Side-chain swaps in a minibinder against a bacterial mRNA interferase

The target was a bacterial mRNA interferase.

Target sequence: MSGLPYQWSVFVVDLDPAVGSEQVGRRPVLVVSREVANAALPVVTALPLTTLREGRRIYPNEVVLPAGTAGLDRDSVVMAHQIRTLSKQRLGALLGRIDDPLLRTAVRAALHVQLDLNS

Starting binder sequence: MDDEFEEFAKKAEKTSAKVLKLQMKQALRRYNSLKKSGDSNSDIAKIALFMFKIYKKAYLKKLQ

Folding the sequences together gives this model.
């Protein structure tokens, strides 16, 4: 059971309590931290997801995930602007993993936009 | 490359035209954002442009 990779996994977490415009409640999060760091630290770095709603504007620091991706039952949006450090103890149910290389690349590109990561 | 393209085509068959259009638009907006920031890292910008072209092709195929 143990030893499953954290990176690219989608877990359910409780994001309460939160401050201001931060995302709150129980929701899926996508772990993006590299596995060497995940193995060495009691925390992970993750991006919350929200359900894709009709008419929602989607920004360059976000990624649309089709329903079925990583066990998600709805079309969803990964929000790089809501990046969080989370204790591994807060990670709830594992929904699945993103195995699509194009979606992983899109997430990396959204992080570059959000964090201004110039080479 | 042929194997990766084939796997993408399979996933695109399962993706709605609405979502493919959003993915295509996101890829273009991401490319433009990387250019405007003065990012001279052509690798990341080239990848974003490549993704736009892939999603555009898949989207247009759904319209046929």

Every structure and outcome below reflects a computed view of the interface, and none was measured in a laboratory.

The first mutant combined Thr15Tyr, Gln26Asn and Asp39Lys, and in the modelled complex it bound far more favorably than the starting design. Binder Tyr15 kept the loop's contact with target Pro66 and added a hydrogen bond to target Asp100. In helix 2, the shorter Asn26 bonded to the target backbone at Tyr59 and Glu62, where glutamine had reached Glu62 and Val64. The charge reversal at binder loop position 39 created a salt bridge with target Asp116. The new polar contacts plausibly helped, although no swap was isolated. This mutant became the running best.

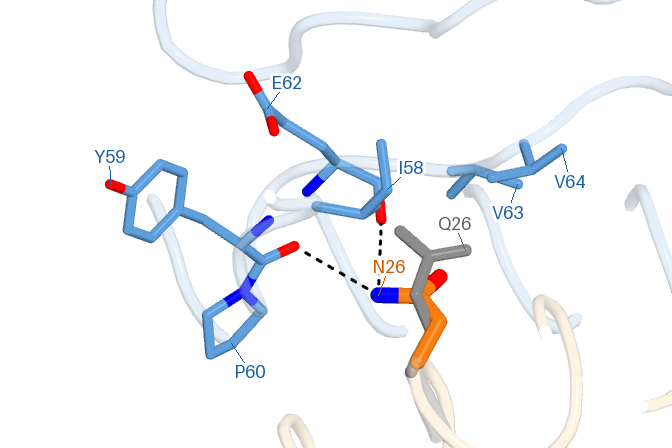
Gln26Asn near target Tyr59, Glu62 and Val64, with the old side chain gray, the new one orange and target residues blue. Here and below, any dashes link polar atoms that lie close in one sampled model; only those that persist from model to model count as bonds in the text.

Arg29Tyr, Arg30Phe and Asp43Ser together were predicted to be strongly unfavorable for binding. Both helix 2 arginines had hydrogen-bonded to the target backbone, Arg29 at Ile58 and Arg30 at Pro60 and Glu62, whereas binder Asp43 had only grazed target Ser119. The mutant could not be placed reliably, perhaps for want of those bonds, and was discarded.

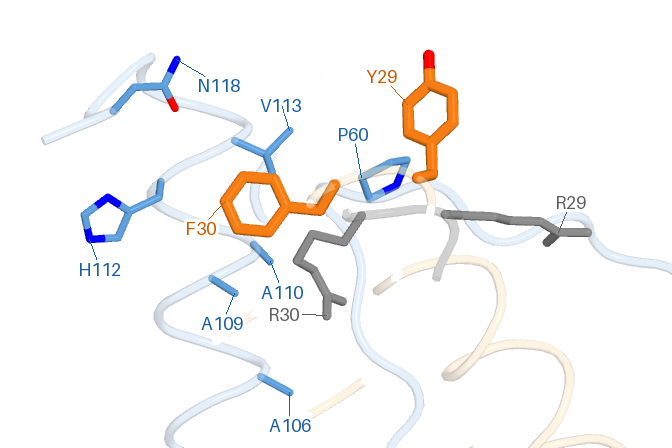
Arg30Phe and Arg29Tyr near target Pro60, Ala109 and Val113.

With Val19Ile, predicted binding improved. Both residues at this helix 2 position rested against target Pro66, so the contacts did not explain the gain, although the extra carbon may have filled the space more fully. The swap was kept.

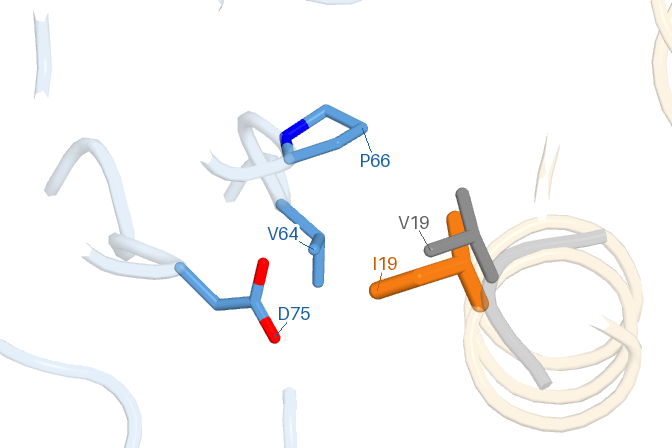
Val19Ile near target Val64, Pro66 and Asp75.

Relative to the running best, Phe8Gly with Arg30Glu was predicted to disfavor complex formation greatly, and no credible arrangement emerged. Glycine removed the helix 1 ring that had covered target Leu102. Glutamate could not donate the hydrogen bonds that binder Arg30 had made to the target backbone at Pro60 and Glu62. Either loss could have been responsible, and neither swap was kept.

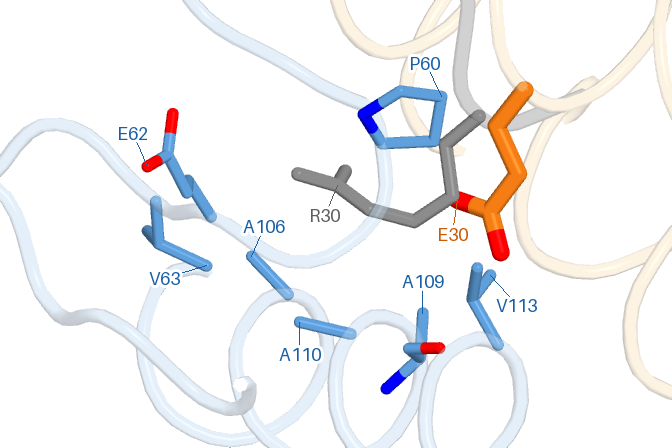
Arg30Glu near target Pro60, Glu62 and Ala109.

The mutant carrying Arg29Phe, Ser33Val and Leu34Phe was expected to bind more tightly than the running best. Binder Phe29 lay against target Pro60, giving up arginine's backbone bond to target Ile58 but also removing a positive charge beside target Arg57. Val33 added target Val113 to serine's contact with Pro60, and Phe34 added target His112 to leucine's contact with Val113. Binder Asn26 and Arg30 each lost a backbone bond, so broader nonpolar contact and reduced repulsion may have outweighed the polar losses. All three swaps were carried forward.

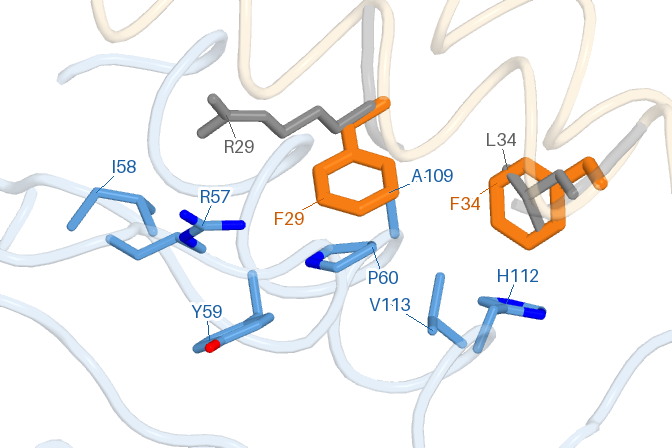
Arg29Phe and Leu34Phe near target Arg57, Pro60, His112 and Val113.

In the computed complex, the Lys11Ser mutant bound about as favorably as the running best. Neither residue at this helix 1 position touched the target consistently, and a new salt bridge between binder Lys14 and target Asp100 brought no evident benefit. The swap was not retained.

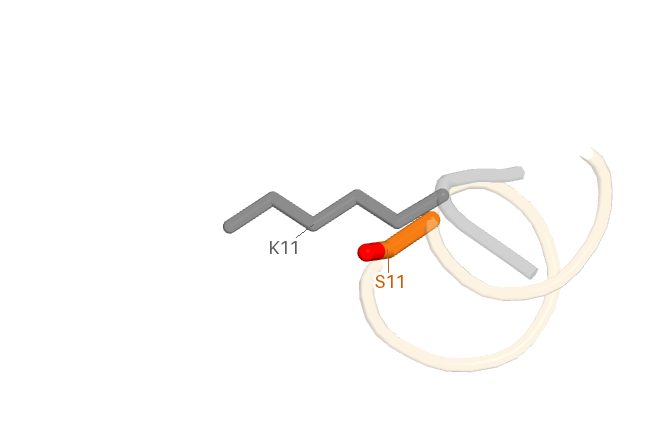
Lys11Ser, with no target residue close enough to be drawn.

The predicted effect of Leu22Val with Val33Met was unfavorable. Binder Leu22 had brushed target Leu52, whereas Val22 met target Val64. Binder Met33 reached target Pro60 and Val113, just as valine had. These contacts offered no clear explanation, though confining a flexible methionine may have carried a cost. The running best was unchanged.

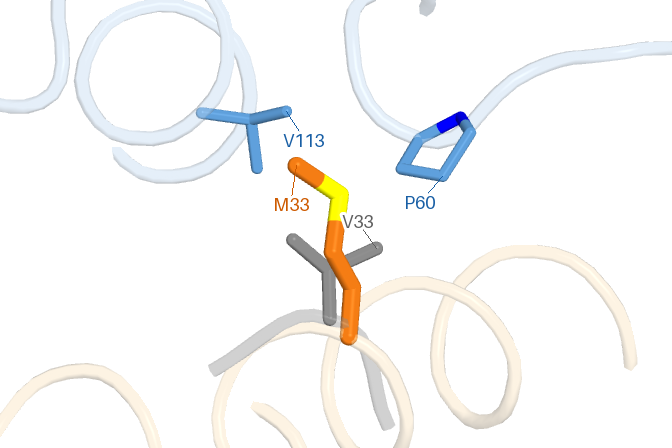
Val33Met beside target Pro60 and Val113.

With Ile19Leu, modelled binding weakened. Leucine still touched target Pro66 and also reached target Asp75. Other contacts appeared elsewhere, but binder Tyr15 lost its hydrogen bond to target Asp100, and binder Phe8 and Arg30 lost contact with target Pro101 and Val113, respectively. Moving the side chain's branch point may have shifted how the binder sat. Ile19 stayed.

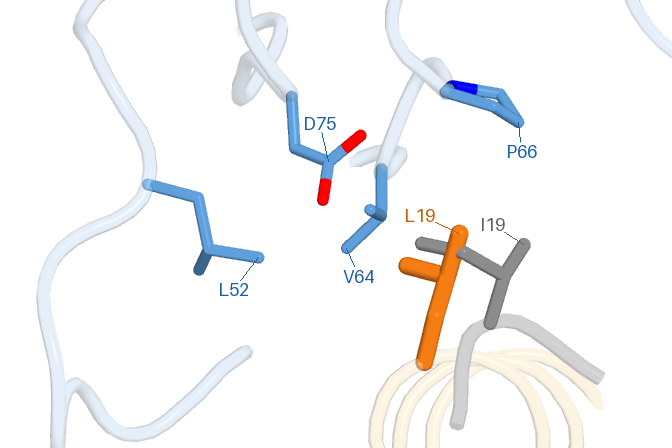
Ile19Leu near target Leu52, Pro66 and Asp75.

Compared with the running best, Gln23Lys, Phe34Ile and Lys39Asn appeared in the prediction to disfavor the complex severely. Binder Gln23 had bonded to the backbone of target Val64, Phe34 had covered target His112 and Val113, and Lys39 had paired with target Asp116. With all three altered, the binder found no dependable placement, and the damage could not be assigned to one swap. The mutant was dropped.

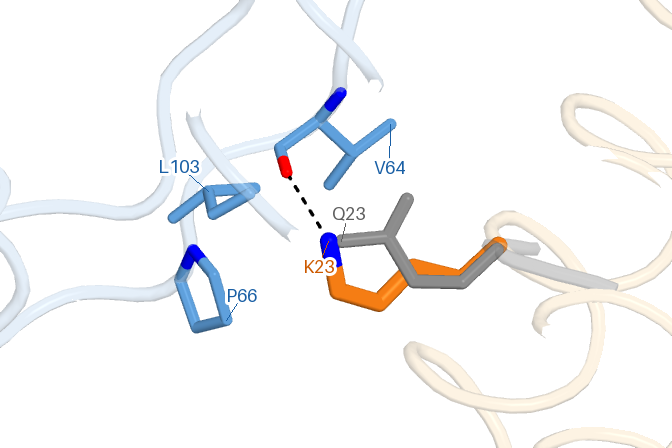
Gln23Lys near target Val64, Pro66 and Leu103.

Phe8Leu was about indistinguishable from the running best in predicted binding. Leucine kept the contact with target Leu102 but not Pro101, and binder Val33 drew away from target Val113. A smaller nonpolar side chain thus seemed adequate here, but Phe8 remained in the running best.

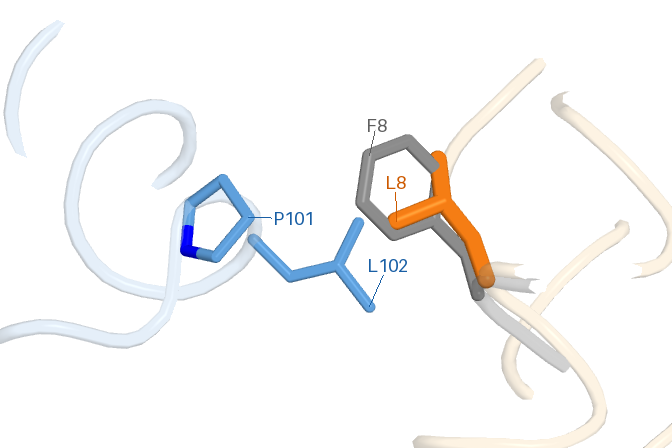
Phe8Leu beside target Pro101 and Leu102.

The single Arg30Phe mutant was modelled as binding far less favorably than the running best. Arginine had lain along target Pro60, Ala109 and Val113 while hydrogen-bonding to the backbone of target Glu62. With phenylalanine, no trustworthy complex was obtained, suggesting that this site needed a slender hydrogen-bond donor and could not accept a bulky nonpolar ring. The swap was rejected.

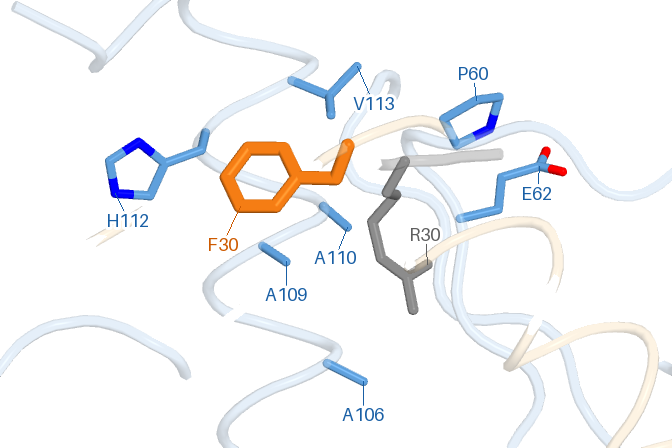
Arg30Phe near target Pro60, Glu62, Ala109 and Val113.

Tyr15Asp with Phe34Val had an unfavorable computed effect on binding. Binder Asp15 scarcely reached target Pro66 and lacked tyrosine's hydrogen bond to target Asp100, whose negative charge it shared. Val34 lost target His112 and only skimmed Val113. Although binder Asn26 and Arg30 regained earlier contacts, removing both rings probably left too much target surface uncovered. Neither swap was kept.

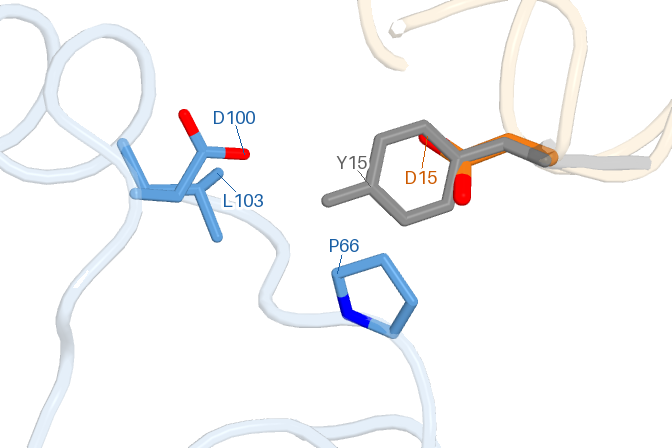
Tyr15Asp near target Pro66, Asp100 and Leu103.

With Arg30Lys and Ile47Leu, predicted binding improved. Binder Lys30 bonded to the target backbone at Pro60 as well as Glu62, and its chain met target Ala110 in place of Val113 while staying against Pro60 and Ala109. In helix 3, Leu47 settled against target Thr105, which isoleucine had hardly reached, and binder Asn26 recovered its contact with target Ile58. Lysine's compact charged tip may have suited the backbone carbonyls, but either swap could have supplied the gain. Both entered the running best.

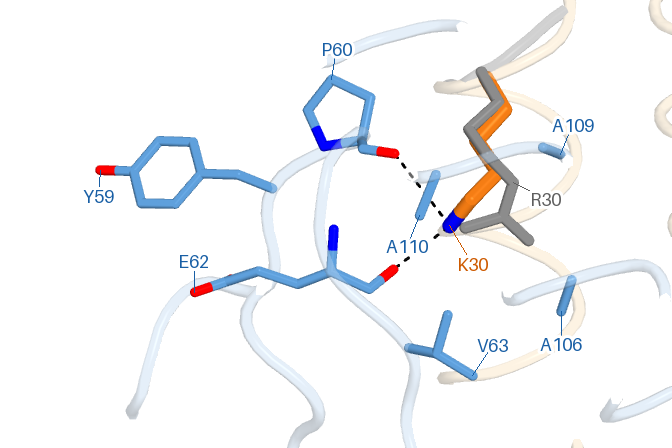
Arg30Lys near target Pro60, Glu62, Ala109 and Ala110.

Relative to the running best, Ile19Val, Phe29Pro and Lys30Asp were predicted to disfavor complex formation sharply, leaving the binder without a reliable position. Valine undid the earlier gain beside target Pro66. Proline replaced the ring against target Pro60 and probably disturbed helix 2, while aspartate offered a negative charge where lysine had bonded to target carbonyls. Any of these could have contributed, and the mutant was set aside.

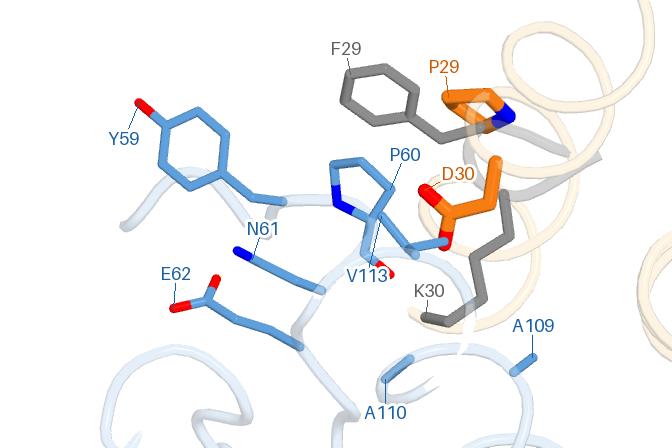
Lys30Asp and Phe29Pro, laid onto the earlier design's pose, near target Pro60, Glu62 and Ala109.

Lys11Ser with Ile44Met was expected to bind more loosely than the running best. Binder position 11 again made no lasting contact, and Met44 in helix 3 touched target Ala109 and His112 as isoleucine had. Because Lys11Ser alone had been neutral earlier, methionine was the likelier cause. The contacts, which even included a new hydrogen bond from binder Asn41 to target Asn118, did not show why. Both swaps were discarded.

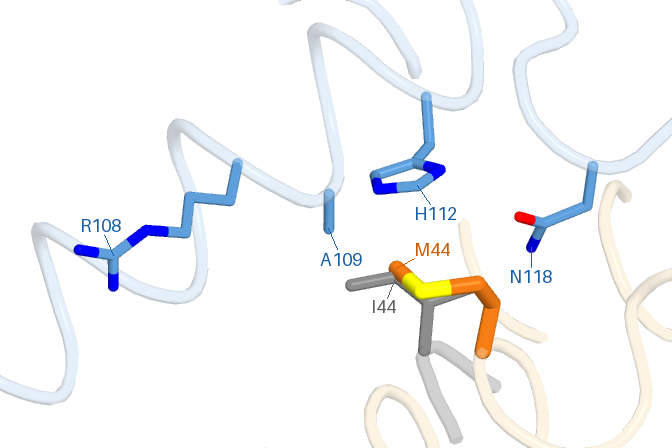
Ile44Met near target Arg108, Ala109, His112 and Asn118.

In the modelled complex, the mutant with Phe29Lys, Lys30His and Lys39Phe bound far less favorably than the running best. Binder Lys29 kept contact with target Pro60 and bonded to the backbone of target Ile58, but restored a positive charge at a position once close to target Arg57. His30 preserved both backbone bonds yet lost target Ala110. Phe39 exchanged the salt bridge to target Asp116 for contact with target Asn118 and Ser119. Binder Asn26 also shifted from target Ile58 and Tyr59 to Glu62. The altered charges may have mattered most, though their effects were not separated. None of the swaps was kept.

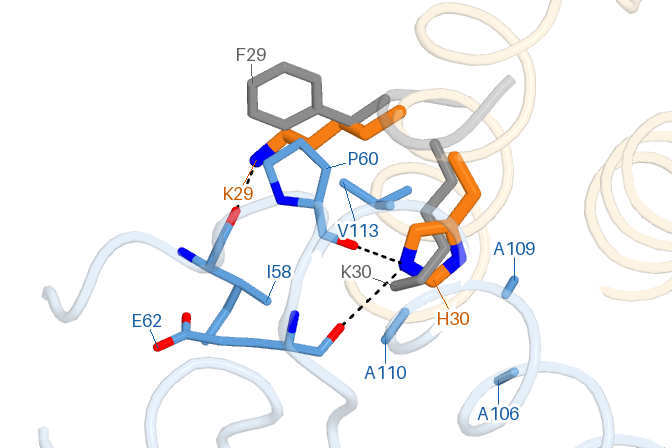
Lys30His and Phe29Lys near target Ile58, Pro60, Glu62 and Ala110.

The best design overall carried Thr15Tyr, Val19Ile, Gln26Asn, Arg29Phe, Arg30Lys, Ser33Val, Leu34Phe, Asp39Lys and Ile47Leu. It was predicted to bind far better than the starting design, with a confidently modelled interface.

Final binder sequence: MDDEFEEFAKKAEKYSAKILKLQMKNALFKYNVFKKSGKSNSDIAKLALFMFKIYKKAYLKKLQ

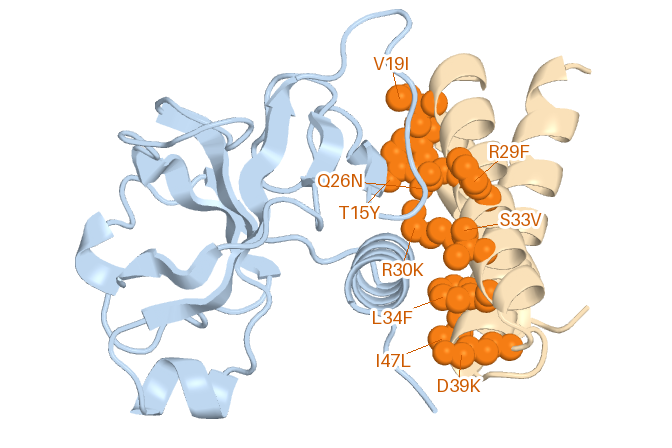
The whole final complex, with the target pale blue, the binder pale orange and side chains that differ from the start as orange spheres.

The predictions favored an interface centered on binder helix 2, with a long, positively charged donor at position 30, lysine or arginine, reaching the target backbone around Pro60 and Glu62. Around it they favored nonpolar Phe29, Val33 and Phe34 over target Pro60, His112 and Val113, while the amides of binder Gln23 and Asn26 bonded to the target backbone. On one flank, binder Ile19 and Tyr15 covered target Pro66, with the tyrosine also bonding to target Asp100. On the other, binder Lys39 paired with target Asp116. Nonpolar binder residues at 8, 44, 47 and 51 lined the target helix from Pro101 to His112.

Single swaps argued against phenylalanine at binder position 30 and against leucine or valine in place of Ile19. Less directly, the predictions for combined swaps argued against acidic residues at 15 or 30, proline or a positive charge at 29, methionine at 33 or 44, smaller side chains at 34, and loss of the positive charge at 39.